# Mutating a nanobody against an Imm33-like protein

The target is an Imm33-like domain-containing protein from Bacillota.

Target sequence: MIKFSDKIVTAKNVLQLDEVYLQRASDCEKGDSGWYIGSVEETEDELEAFYAYQLLKIRPSIIQVLALPYEYLVVFEKGKIKAILDDKDVDVWNGVIN

Starting nanobody, numbered sequentially along the chain: QLQLVESGGGLVQAGGSMRLSCAASGTDRSRLMGWHRQAPGKQRELVARIFGSVTYYDDSVKGRFTISRDNTKNTVYLQMNSLKVEDTAVYYCAAKENYTLSFWEIRLYWGQGTQVTVSS

The two are predicted to dock like this:
Amino acid sequence: MIKFSDKIVTAKNVLQLDEVYLQRASDCEKGDSGWYIGSVEETEDELEAFYAYQLLKIRPSIIQVLALPYEYLVVFEKGKIKAILDDKDVDVWNGVIN
Amino acid sequence: QLQLVESGGGLVQAGGSMRLSCAASGTDRSRLMGWHRQAPGKQRELVARIFGSVTYYDDSVKGRFTISRDNTKNTVYLQMNSLKVEDTAVYYCAAKENYTLSFWEIRLYWGQGTQVTVSS
């Protein structure tokens, strides 16, 4: 379970972009949420970290997805969730629930 | 280590079509793959990306190019229609590393490139 005191790793300056993706790695250390936030369009050669609680002010729309399981991937477009992929890359945001 | 092998390039007349393929092999399957291109004298630029079923395109190719992925073959395709002379470039397959604690940069892995030449 994620805590607001857990760390989130981001590409530098990515939190200002409308089109980002989030990916949650399962092999994280205690105090690391496993979440990474990256740009859709660019290679990232510089990373920074935030506590999850800092996102309440910076990008509150991201808070709604932080409790998703490990290995989930979320795509944002124009500030809204475009897709949520589970650990098998199945889109559970737009897909038919069976 | 992730390895990318491209195929399908060549010479085509303007208005024609071509399909590029990129077979990925190695350790972990990358969740983000795409195509970039580099025209003579220009910098390498993004053409398209794919995350599972989610796609993104550069505005210059939107409506003409389609990226797709066959998960059973771990292969990414770029279908290029209505080709123009300005599409002439070396096309590179790229795959983005999945995040882990051992990385403080996120790398792209690149294929060898395949030449696409569009003649008038």

All structures and binding outcomes here are computed, and none is measured.

## 1. Position 106

Problem: The binder's I106, in CDR3, rests against target Y36 and forms a backbone hydrogen bond with E44. What does I to L at position 106 do?

Solution: Computed binding holds level, so the starting design remains the parent. Leucine touches target Y36 and L47, its backbone bond moves to D45, and binder K96 loses its salt bridge to target E44. The two hydrophobic isomers seem interchangeable here.

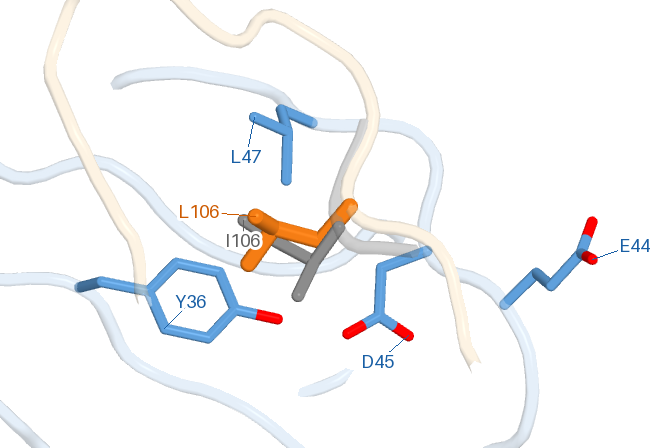
I to L at position 106, with the old side chain gray, the new one orange, and target Y36, E44, D45 and L47 blue. These views use one predicted model apiece and draw its polar contacts as dashes; some don't hold up in repeat predictions, and the text doesn't count them.

## 2. Position 99

Problem: Y99 in CDR3 lies against target V9, A25 and Y36. How does Y to I at position 99 fare?

Solution: It is predicted to be tolerated, and the parent stays. Isoleucine makes no lasting target contact, and binder K96 loses contacts too, which leaves the level outcome unexplained.

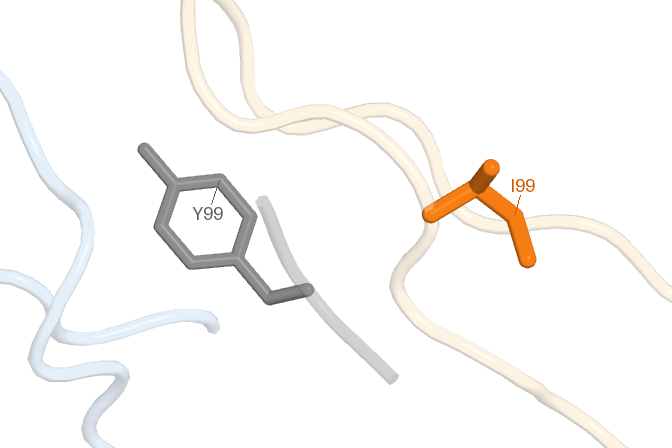
Y to I at position 99, with the old binder laid onto the new pose.

## 3. Position 53

Problem: S53 in CDR2 grazes target D91. What follows from S to D at position 53?

Solution: The modelled interface is about as good as before, and the mutation is not kept. Aspartate finds no steady partner, perhaps because target D91 is also negative, but serine had little contact to lose.

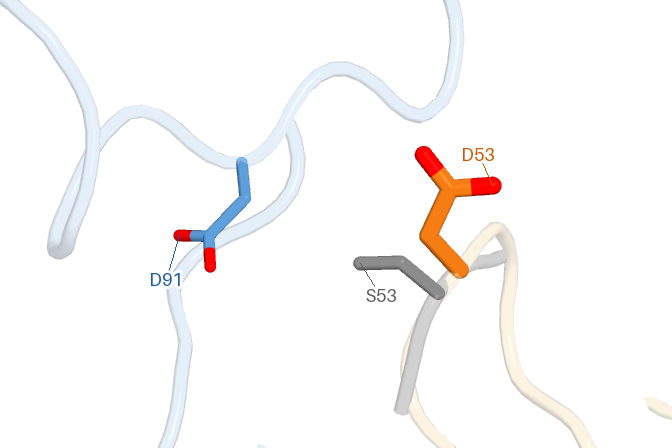
S to D at position 53, beside target D91.

## 4. Positions 49 and 103

Problem: R49 in CDR2 contacts target V40 and hydrogen-bonds to its backbone, while F103 in CDR3 brushes target L47. What about R to K at position 49 with F to I at position 103?

Solution: Computed binding hardly moves, and the parent stands. Lysine, also long and positive, reproduces the V40 contacts, and isoleucine reaches target V9 and G34. Contacts lost by binder K96 may offset that gain.

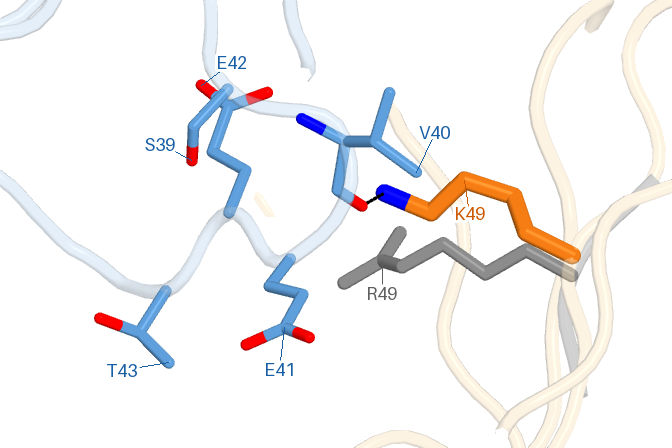
R to K at position 49, with target S39 through T43.

## 5. Positions 29 and 31

Problem: In CDR1, R29 and R31 form salt bridges with target D89. R31 also touches target L73 and bonds to the backbones of E71 and D86. What comes of R to Q at position 29 with R to T at position 31?

Solution: The pair is predicted to be tolerated but is not carried forward. Glutamine has no stable contact, while threonine keeps L73 and hydrogen-bonds to target Q23. New interactions, including binder H36 with target E42, may compensate for the missing salt bridges.

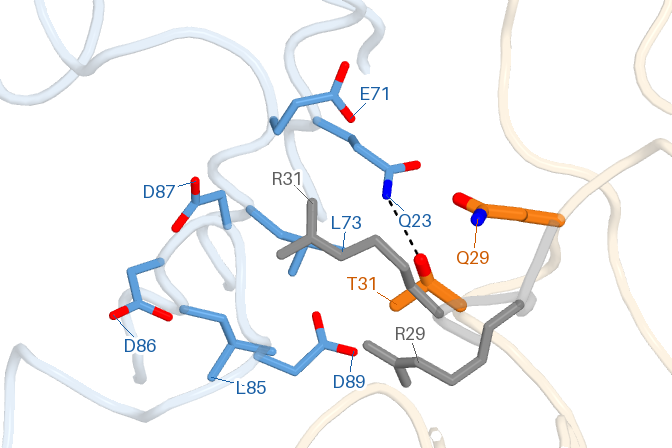
R to Q at position 29 and R to T at position 31, with target Q23, E71, L73, D86 and D89.

## 6. Position 104

Problem: W104 in CDR3 only skims target V9 and L47. What does W to T at position 104 bring?

Solution: The modelled interface improves, and this candidate becomes the parent. Threonine itself just grazes target E46 and L47. Elsewhere, binder G34 and H36 gain hydrogen bonds to target E42, and binder S53 to target D91. Removing a bulky, little-used ring may let the nanobody settle better.

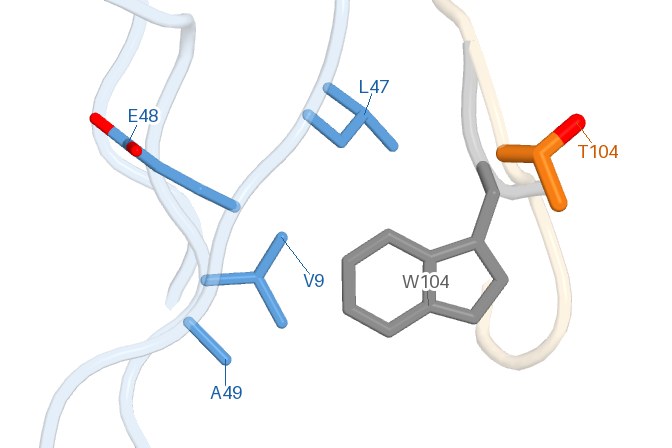
W to T at position 104, with target V9, L47, E48 and A49.

## 7. Position 96

Problem: K96 in CDR3 now bonds to the backbones of target S39 and E41 and forms a salt bridge with D45. How does K to R at position 96 compare?

Solution: Computed binding goes down, so lysine stays. Arginine engages target Y21, Y36 and E42 instead, the pose shifts, and binder G34 loses its bond to E42. Positive charge alone seems insufficient, and lysine's compact tip probably fits this site better.

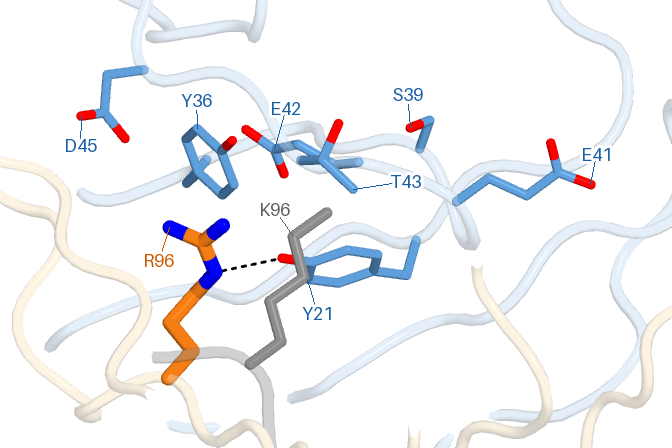
K to R at position 96, with target Y21, Y36, S39, E41, E42 and D45.

## 8. Position 101

Problem: L101 in CDR3 leans on target D27, C28 and E29. What happens with L to P at position 101?

Solution: The mutation is predicted to be advantageous and joins the parent. Proline sits against target A25 and C28, and binder I106 gains contact with target L47. Because proline restricts the backbone, it may hold the loop in a suitable shape.

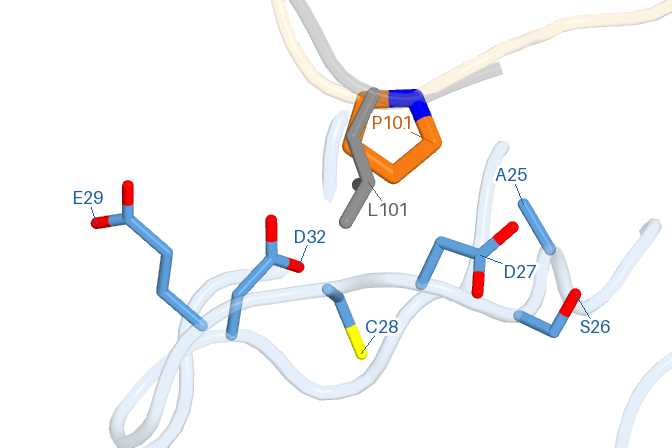
L to P at position 101, with target A25 through E29 and D32.

## 9. Positions 103 and 105

Problem: In CDR3, F103 lightly touches target L47, and E105 brushes target D45 and L47. What is the effect of F to S at position 103 with E to F at position 105?

Solution: Computed binding goes up, and both mutations are carried forward. Serine stays marginal, while the new phenylalanine lies along target E44, D45 and E46. Removing a negative charge beside this acidic stretch may help, as may shedding an underused ring at 103, but neither mutation is tested alone.

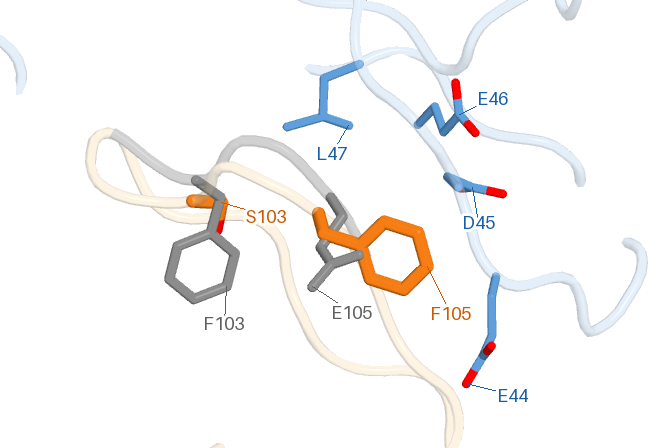
F to S at position 103 and E to F at position 105, with target E44 through L47.

## 10. Position 33

Problem: M33 in CDR1 scarcely reaches target E42. Does M to Y at position 33 change anything?

Solution: Computed binding is essentially unchanged, and the parent is retained. Tyrosine makes equally faint contact with E42, suggesting that this side chain contributes little to the interface.

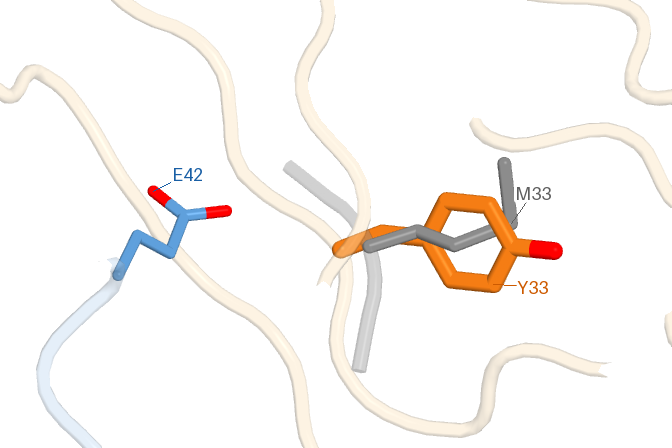
M to Y at position 33, near target E42.

## 11. Position 107

Problem: R107 in CDR3 has only glancing contact with target E44. What does R to S at position 107 do?

Solution: The swap is predicted to be tolerated, and the parent stays. Serine also just brushes E44, so arginine's charge was probably doing little despite the nearby acid.

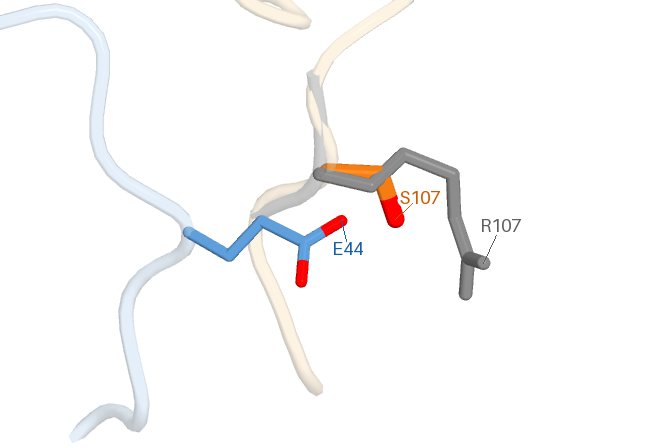
R to S at position 107, near target E44.

## 12. Positions 104 and 105

Problem: Binder T104 grazes target L47, and binder F105 covers target E44, D45 and E46. How does T to S at position 104 with F to L at position 105 fare?

Solution: The modelled interface holds steady, and neither mutation is kept. Serine grazes L47 as threonine did, while leucine makes only faint contacts. The ring's close packing therefore looks dispensable.

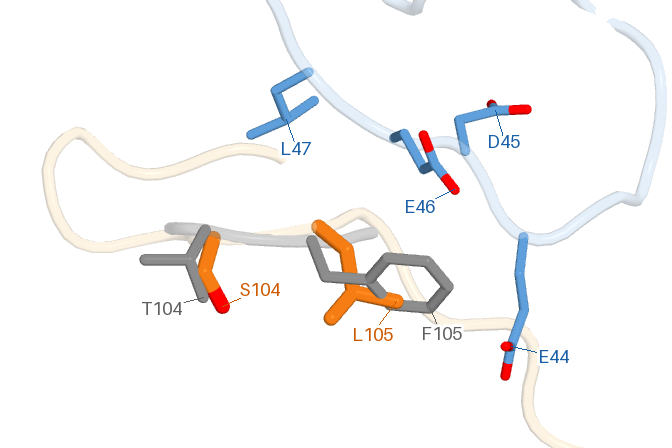
T to S at position 104 and F to L at position 105, with target E44 through L47.

## 13. Position 105

Problem: With binder F105 still against target E44 through E46, what follows from F to H at position 105?

Solution: Computed binding stays about level, leaving the parent in place. Histidine only skims target D45, E46 and L47, again suggesting that a large hydrophobic ring is optional.

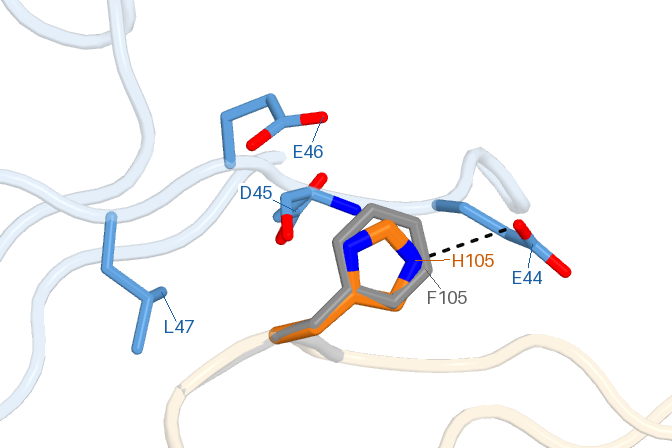
F to H at position 105, with target E44 through L47.

## 14. Positions 32 and 52

Problem: L32 in CDR1 rests on target E42, and G52 in CDR2 just reaches target L85 and D89. What about L to Y at position 32 with G to T at position 52?

Solution: The modelled interface deteriorates, and the candidate is dropped. Tyrosine spreads over target V40, E41 and E42, and threonine meets L85. However, binder R31 loses its bonds to the backbones of target E71 and D86, and binder G34 its bond to E42. Added bulk at either site may displace these neighbours.

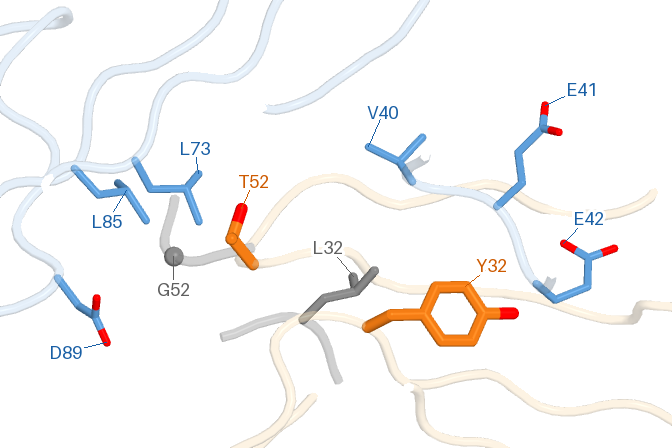
L to Y at position 32 and G to T at position 52, with target V40, E41, E42, L85 and D89.

## 15. Position 105

Problem: The binder's F105 ring lies along target E44, D45 and E46. What does F to Y at position 105 bring?

Solution: It is predicted to be tolerated, and phenylalanine remains. Tyrosine keeps the packing and adds a hydrogen bond to target E44, which may merely replace bonds to water.

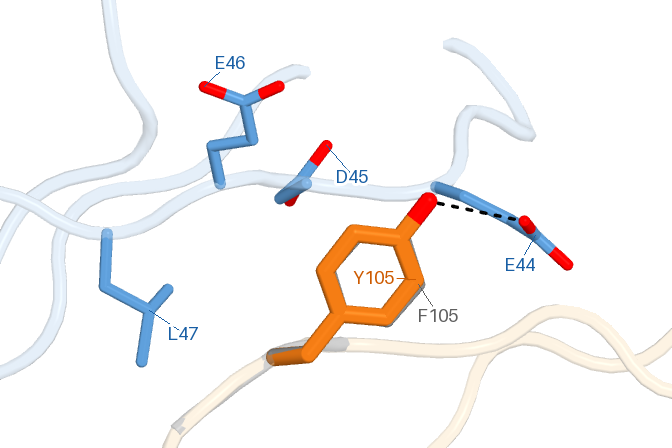
F to Y at position 105, with target E44 through L47.

## 16. Positions 96 and 101

Problem: Binder K96 hydrogen-bonds to target S39 and T43 and pairs with D45, while binder P101 touches target A25 and C28. What comes of K to N at position 96 with P to T at position 101?

Solution: Together they are predicted to be damaging, and the parent stands. The shorter, neutral asparagine bonds only to the T43 backbone, and threonine keeps C28 but loses A25. The missing salt bridge, a looser loop or both could be responsible.

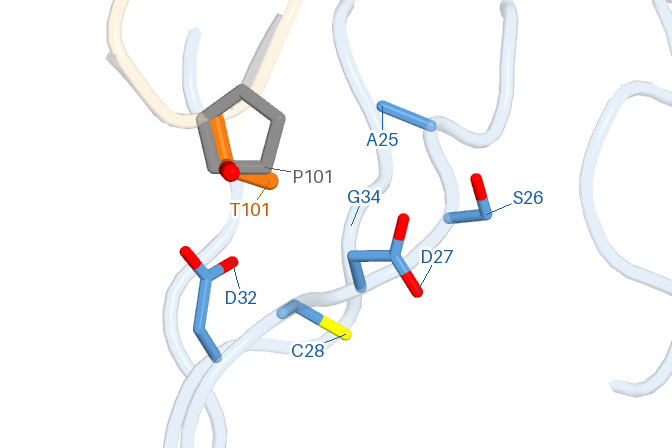
P to T at position 101, with target A25 through C28, D32 and G34.

## 17. Positions 29 and 99

Problem: Binder R29 now forms salt bridges with target E71 and D89 and bonds to the D87 backbone. Binder Y99 contacts target V9, A25, Y36 and L47, and its backbone bonds to Q23. How does R to K at position 29 with Y to L at position 99 compare?

Solution: Computed binding goes down sharply, and both mutations are discarded. Lysine holds no steady contact, and leucine retains only target Y36. Both positions accepted other substitutions in the starting design, so they may matter more now that their contacts are broader. Their shares of the loss cannot be separated.

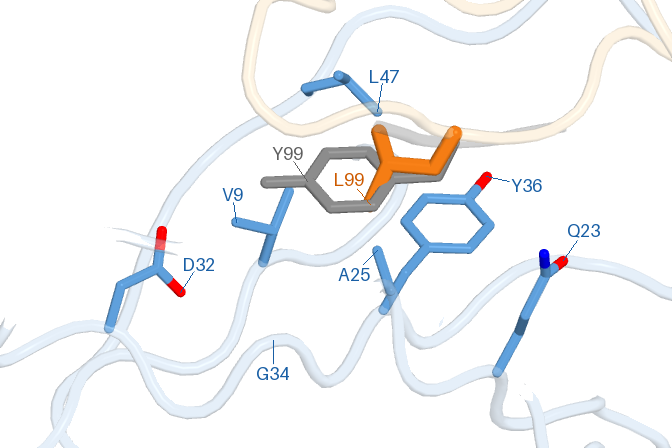
Y to L at position 99, with target V9, Q23, A25, Y36 and L47.

## 18. Position 104

Problem: Binder T104 makes slight contact with target L47. What happens with T to G at position 104?

Solution: The modelled interface is much the same, and the parent stays. Glycine also grazes L47, which suggests that the earlier gain came from removing tryptophan's bulk.

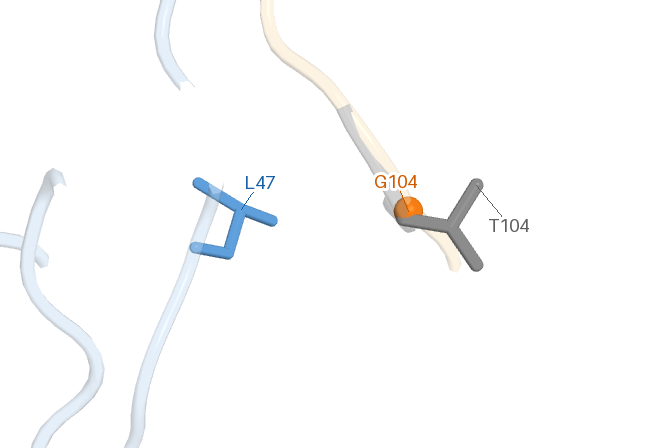
T to G at position 104, beside target L47.

## What this target wants from a binder

The best design is candidate 9, with far better predicted binding than the start. It carries L to P at position 101, F to S at position 103, W to T at position 104 and E to F at position 105.

Final sequence: QLQLVESGGGLVQAGGSMRLSCAASGTDRSRLMGWHRQAPGKQRELVARIFGSVTYYDDSVKGRFTISRDNTKNTVYLQMNSLKVEDTAVYYCAAKENYTPSSTFIRLYWGQGTQVTVSS

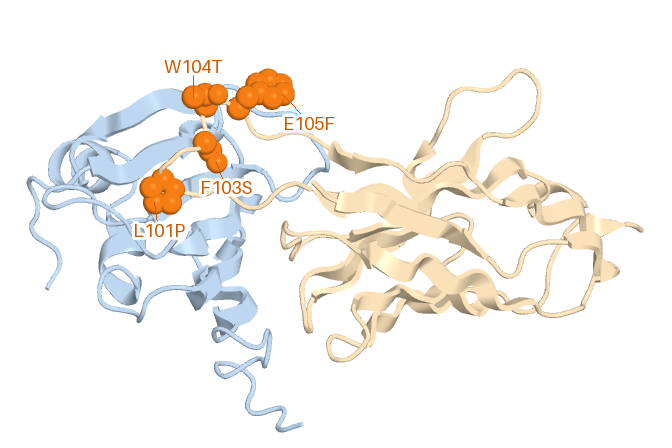
The final complex, with the target pale blue, the binder pale orange and the changed side chains as orange spheres.

The predictions favor positive and hydrogen-bonding residues facing the target's acidic loops. Binder K96 engages target S39, T43 and D45, while binder R29 and R31 reach target E71 and D89. Binder G34 and H36 bond to target E42, binder R49 to the V40 backbone, and binder S53 to D91.

Hydrophobic side chains supply much of the modelled packing: binder F51 on target Y21, V40, L73 and V75, binder Y99 on V9, A25, Y36 and L47, and binder I106 on Y36. In CDR3, the predictions favor proline at 101 and a small residue at 104, while 105 accepts several uncharged side chains.

They argue against tryptophan at 104, replacing lysine at 96, enlarging 32 and 52 together, and giving up R29 and Y99 together.